Researcher: The target is a Kazal-like domain-containing protein from Bacteroidota, possibly just one domain of it: MNRFFCCLAATLLISCKTAQTDCIDTAKINPEALCTMQFDPVCGCNKQTYSNACLAENAGVTAYTKGACPE

The starting nanobody, numbered sequentially along its chain, is: QVQLQESGGGLVQAGGSLRLSCAASGSISSNNILGWYRQAPGKQRELVAVILGGDAYYADSVKGRFTISRDNAKNTVYLQMDSLRPEDTAVYYCNARNIMVGGPSYWGQGTQVTVSS

Structure prediction before any mutation:
Amino acid sequence: MNRFFCCLAATLLISCKTAQTDCIDTAKINPEALCTMQFDPVCGCNKQTYSNACLAENAGVTAYTKGACPE
Amino acid sequence: QVQLQESGGGLVQAGGSLRLSCAASGSISSNNILGWYRQAPGKQRELVAVILGGDAYYADSVKGRFTISRDNAKNTVYLQMDSLRPEDTAVYYCNARNIMVGGPSYWGQGTQVTVSS
């Protein structure tokens, strides 16, 4: 009677990417967020370096890569 | 340490215009995201506009009516508000956060904007 497995593969398809037309999502901007002063830089899709991922995400950045932006 | 002081609020009729100013002191640089937020009575504070570098971003409710800008020589950020509506009535707050240092953001004390019909 009990079914205990096999649903995880279907849930991976739910993680579809949304369209990437805007780098900054204004709905994600949170000036109240508490971000550390740790330096672990990321490069936002807007070509701006952020000192860590927390700052990028709470500035509304929707995609970033590890490391500072290239010069 | 950054201190922010808003000015330019007041009473205006619907369809009118106001320009808000936010004078910054202390350590403001091109690494600061600067913005305007507003809070109407009984509502959460909401984003109006932000500027980082030369790029500006707006809440949908104000697009095409409001313009954020920065004057680096005066260390001041502005919000030009045109075609004002009664639903724009709120206390408007200036905010700054350094994206290269982190830590808390800084708020001004707010300036009241009242739009009468």

Modeller: All structures and binding outcomes here are predictions from modelled interfaces, not measurements.

Researcher: What does Y57L/S105Y do to the starting design?

Modeller: It is predicted to bind far worse. Originally, Y57 in CDR2 rests against target I24, and S105 in CDR3 hydrogen-bonds to the backbone of target P31. The mutant cannot be placed reliably, so neither mutation can be singled out.

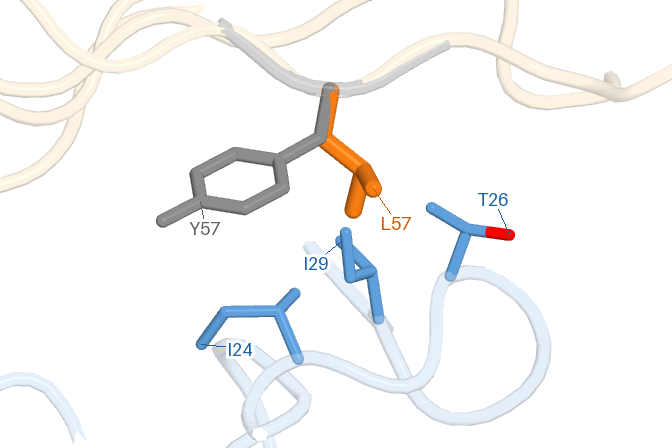
Y57L, overlaid on the earlier pose near target I24, T26 and I29, with the old side chain gray, the new one orange and target residues blue. Here and below, any dashes link polar atoms that lie close in one sampled model; the text follows the consensus of the predictions, so the two can differ.

Researcher: What about N31L/G103E?

Modeller: The modelled interface deteriorates sharply. Position 31 in CDR1 goes from grazing target Q48 to no stable contact. In CDR3, G103 has a backbone hydrogen bond with target C35 that glutamate loses, perhaps because the loop needs glycine's flexibility there.

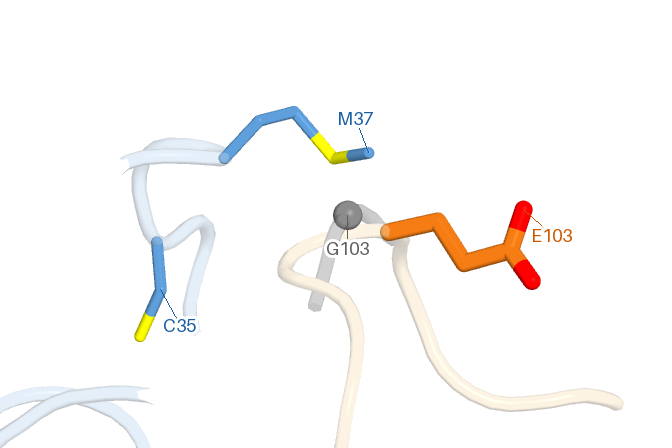
G103E with target C35 and M37.

Researcher: And V50L/Y58F/R97N/G102M?

Modeller: Predicted binding is much worse, with no dependable pose. The mutations replace V50, which lies against target I29, and R97, which hydrogen-bonds to the backbone of target A33 and leans on L55. Binder Y58 and G102 have only light contacts to lose. The cause remains unresolved.

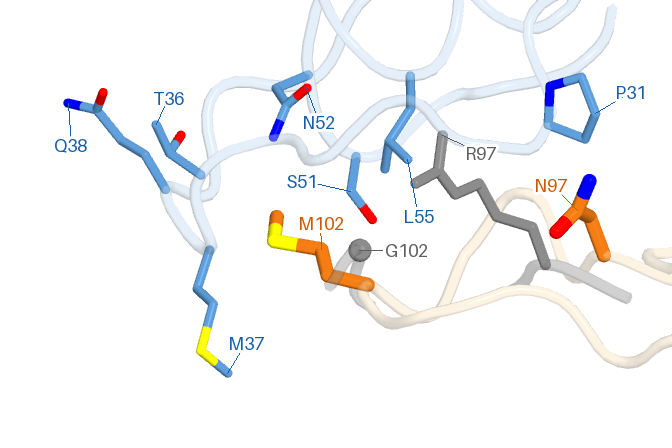
G102M and R97N near target P31, M37 and L55.

Researcher: How does G102S fare alone?

Modeller: It is predicted to impair binding severely. Where glycine only skims the target, serine touches M37 and hydrogen-bonds to N52 and the T36 backbone. However, binder R97 leaves target L55, and binder I99 loses a hydrogen bond to target S51. Accommodating the hydroxyl may shift CDR3 at a cost the new bonds cannot repay.

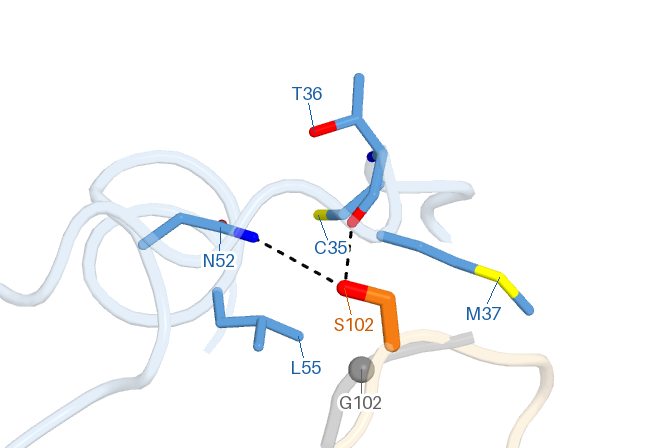
G102S with target T36, M37 and N52.

Researcher: What happens with L52A/Y57S/N95F/G103S?

Modeller: This mutant is predicted to bind far worse, and its placement is uncertain. It shrinks binder L52 near target Y50, removes the ring beside target I24, adds bulk near target P31 and replaces the glycine bonded to target C35. Any of these could contribute.

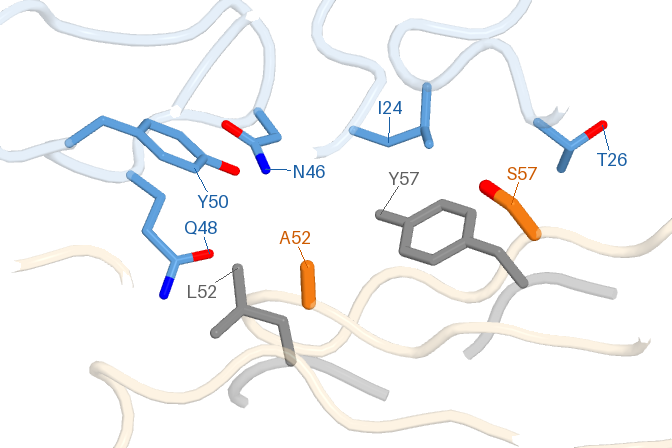
L52A and Y57S near target I24, Q48 and Y50.

Researcher: And S105P by itself?

Modeller: The modelled interface deteriorates. Serine's hydrogen bond to the backbone of target P31 gives way to a glancing contact. Proline has no hydrogen-bond donor and also constrains the loop, so that bond probably matters.

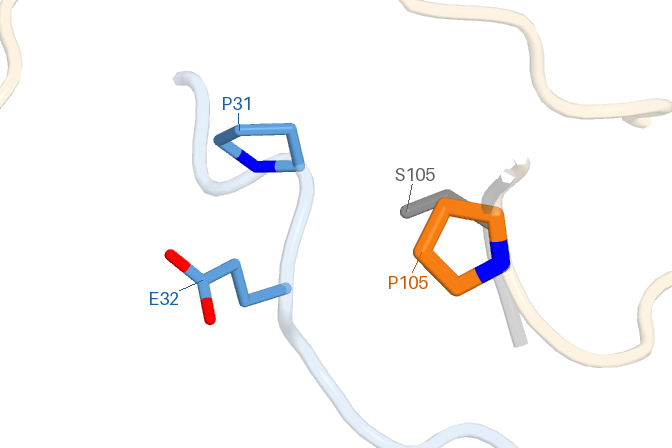
S105P with target P31 and E32.

Researcher: What about N98S/G103N in CDR3?

Modeller: The pair is predicted to impair binding. Position 98 stays at the fringe of target L55, while N103 loses the backbone bond to target C35. Binder I99 also gives up a bond to target S51, suggesting a disturbance along the loop.

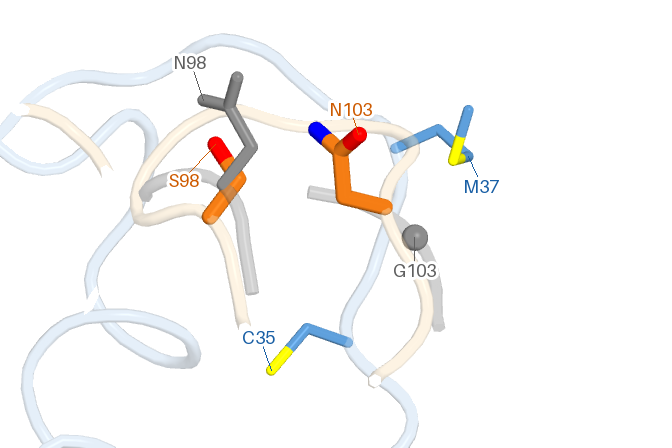
G103N and N98S near target C35 and M37.

Researcher: How does L52Y/V101L do?

Modeller: Binding is predicted to be much worse. Unlike the loosely engaged leucine, Y52 reaches target I24 and hydrogen-bonds to the A59 backbone. Position 101 remains peripheral, and binder R97 loses target L55. These contacts do not readily explain so large a drop, and the starting design is still the best design so far.

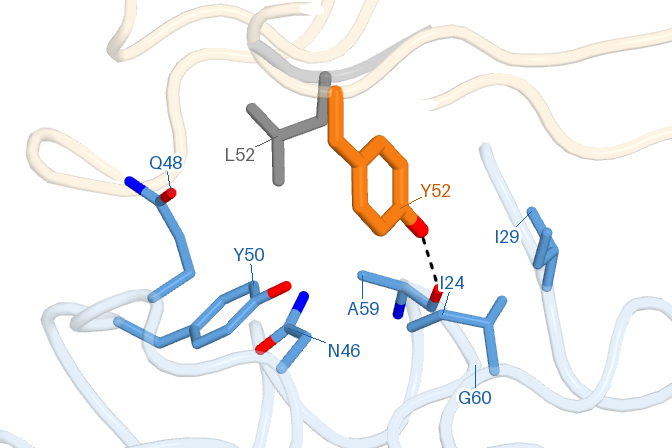
L52Y with target I24, Y50 and A59.

Researcher: What does I99R do?

Modeller: It is predicted to improve binding, and becomes the best design so far. Like isoleucine, arginine lies against target Q48 and Y50 and pairs its backbone with S51. Its polar tip adds a hydrogen bond to Q48, and it also bonds to the T49 backbone. A long side chain that can both pack and donate hydrogen bonds seems to suit this target strand.

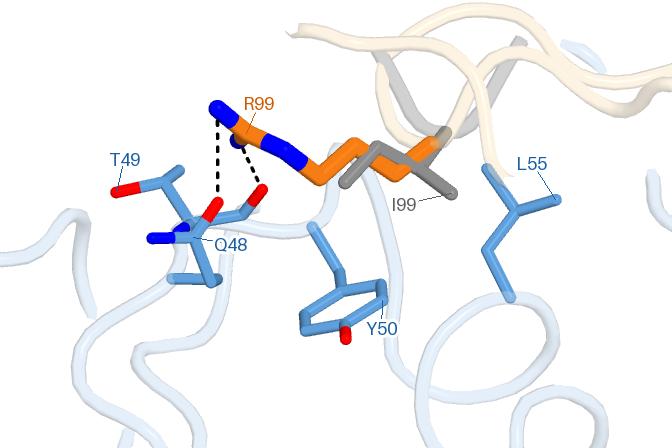
I99R with target Q48, T49 and Y50.

Researcher: With R99 in place, what about Y58D/G103S?

Modeller: The modelled interface deteriorates badly. Position 58 still only brushes target T26, but S103 loses the backbone bond to target C35. A salt bridge between binder R45 and target E32 disappears too. Glycine again looks useful at 103, although the accompanying mutation prevents a firm conclusion.

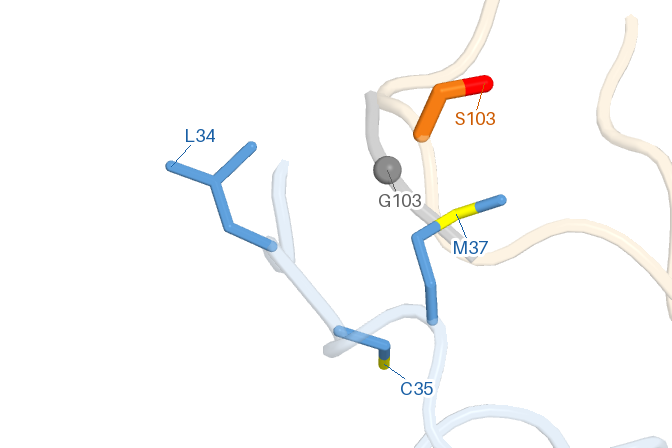
G103S with target L34, C35 and M37.

Researcher: And I33M/Y57H?

Modeller: This mutant is predicted to bind better and is now the best design so far. In CDR1, methionine settles against target A59, which isoleucine hardly reaches. Histidine keeps a flat ring against target I24. Binder V50 regains target I29, while binder L52 leaves target I24 and A59. Methionine's reach may help, but the gain belongs to the pair.

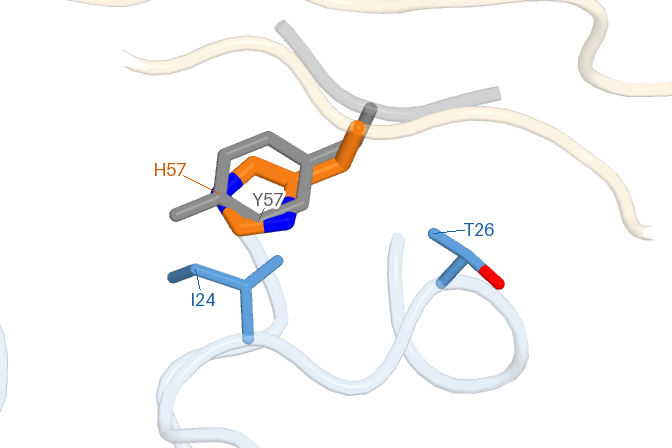
Y57H with target I24 and T26.

Researcher: What does L52D/Y58P do on that background?

Modeller: It is predicted to impair binding. Aspartate turns a faint contact into a hydrogen bond with target Y50, while position 58 stays marginal beside target T26. Partly burying a charge, or putting proline into the binder's strand, may outweigh that bond.

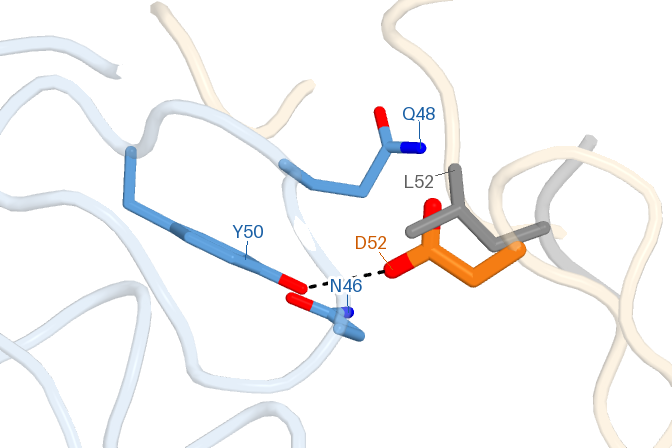
L52D with target N46, Q48 and Y50.

Researcher: How about V50D/L52P/R97V/V101A?

Modeller: Predicted binding falls steeply, and no reliable pose emerges. Aspartate puts a charge where V50 meets the hydrophobic target I29. Valine cannot reproduce R97's hydrogen bonds, now to the backbones of target P31 and A33. Both are plausible causes, though the mutations at lightly engaged 52 and 101 could also matter.

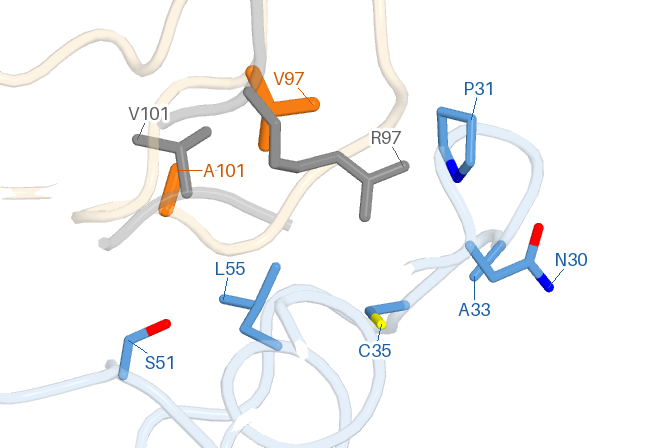
R97V and V101A, overlaid on the earlier pose near target P31, A33 and S51.

Researcher: And G102F/S105L?

Modeller: The mutant is predicted to bind far worse. F102 spreads across target T36, M37, S51, N52 and L55, and L105 lies against target P31 and E32. Yet the hydrogen bonds from binder S105 to target P31 and from binder G103 to target C35 are gone. The extra bulk apparently cannot replace them.

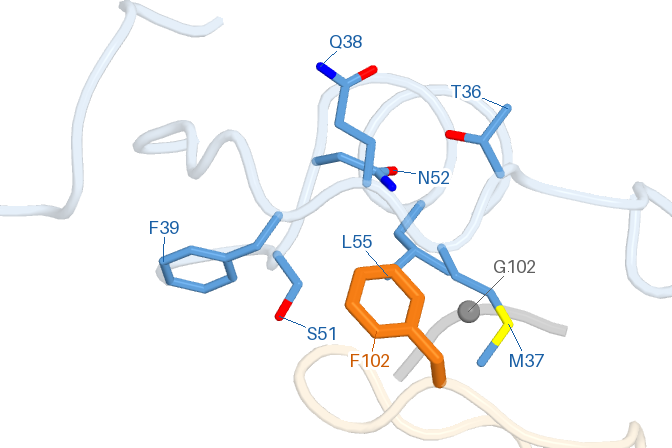
G102F with target T36, M37, N52 and L55.

Researcher: What happens with V50F/R97N?

Modeller: The modelled interface deteriorates greatly, leaving the pose uncertain. Phenylalanine may crowd target I29, and asparagine is probably too short for arginine's bonds to the backbones of target P31 and A33. These two binder positions have only changed together, so their effects cannot be separated.

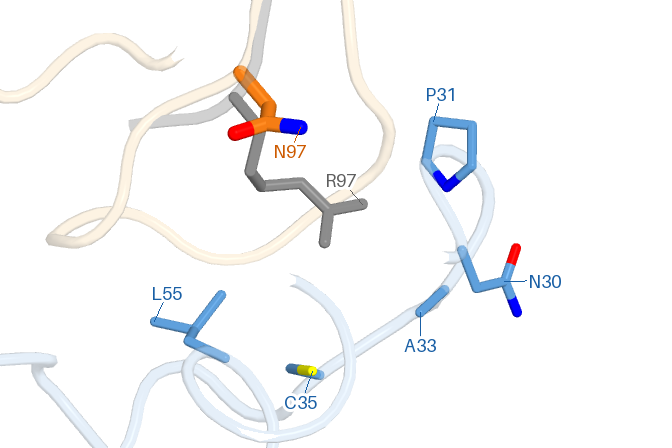
R97N with target P31, A33 and L55.

Researcher: What about N31S/R99F/V101L/G102A?

Modeller: The combination is predicted to improve binding, making it the best design so far. F99 gives up arginine's hydrogen bonds and nestles against target N30, Y50, N58 and A59. A102 meets target M37 and L55, which glycine only skims. Binder S31 has no stable contact and L101 hardly any, while binder M33 moves from target A59 to I29. Better nonpolar packing at 99 and 102 is a likely explanation, but neither mutation is isolated.

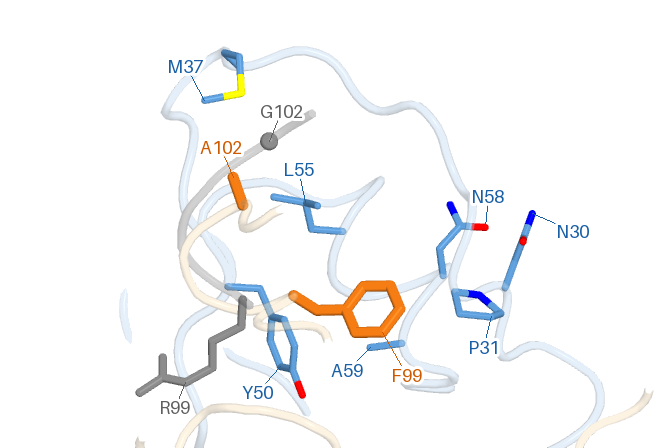
R99F and G102A with target N30, M37, Y50, L55, N58 and A59.

Researcher: From there, what does N95K/F99M do?

Modeller: It is predicted to impair binding heavily, with no trustworthy placement. Methionine removes the ring lodged among target N30, Y50, N58 and A59. Lysine adds length and charge where N95 just grazes target P31. Either could be responsible.

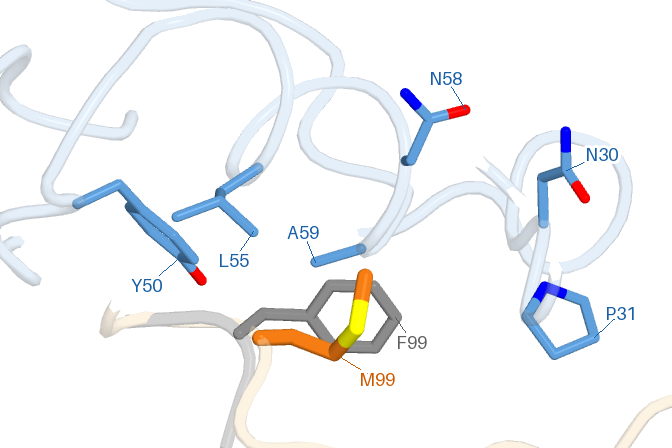
F99M with target N30, Y50, N58 and A59.

Researcher: And L52F/F99V?

Modeller: Binding is predicted to be far worse. F52 gains firmer contact with target Q48 and Y50. V99 keeps target Y50 and forms a backbone bond with S51, but no longer reaches N30, N58 or A59. Binder M33 and L47 also lose target I29. Valine is probably too small to stand in for the ring, though L52F may share the blame.

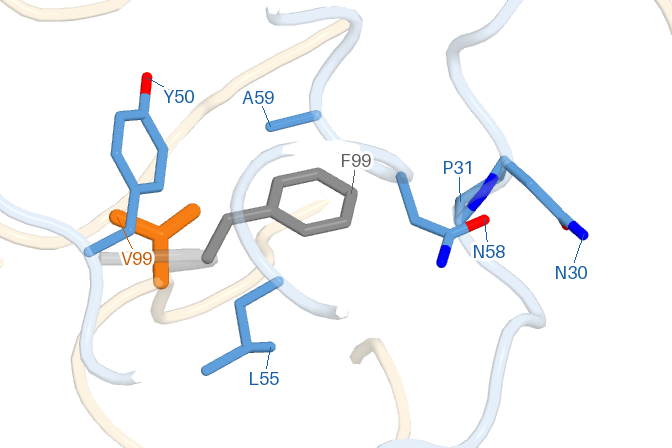
F99V with target N30, Y50, N58 and A59.

Researcher: Which design is best overall?

Modeller: The one carrying N31S/I33M/Y57H/I99F/V101L/G102A. It has a confidently modelled interface and is predicted to bind far better than the start: QVQLQESGGGLVQAGGSLRLSCAASGSISSSNMLGWYRQAPGKQRELVAVILGGDAHYADSVKGRFTISRDNAKNTVYLQMDSLRPEDTAVYYCNARNFMLAGPSYWGQGTQVTVSS

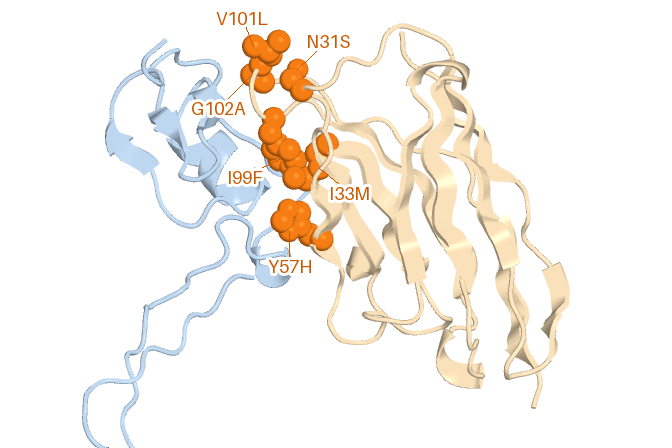
The final complex, with the target pale blue, the binder pale orange and side chains that differ from the start as orange spheres.

Researcher: What does this target want from a binder?

Modeller: The predictions favor nonpolar packing combined with hydrogen bonds to the target's backbone. Binder M33, L47 and V50 cover target I29, the rings of Y37 and W107 meet target P31, and H57 lies against target I24. Arginine at 97 and serine at 105 supply bonds to the backbone around target P31 and A33, while binder M100 pairs with target S51.

At 99, they favor a large side chain beside target Y50: arginine bonding along the strand or, in the best combination, phenylalanine reaching toward N58 and A59. Position 102 seems to suit a small nonpolar residue, alanine, against target M37 and L55. Glycine is the safest choice at 103.

The clearest things to avoid are serine at 102 and proline at 105, each predicted to weaken binding on its own. Bulk at 102 and replacements of binder V50, L52, R97 or G103 also fare poorly, though only in combinations. A new contact is no guarantee of better predicted binding, especially when it disturbs the hydrogen bonds CDR3 already makes.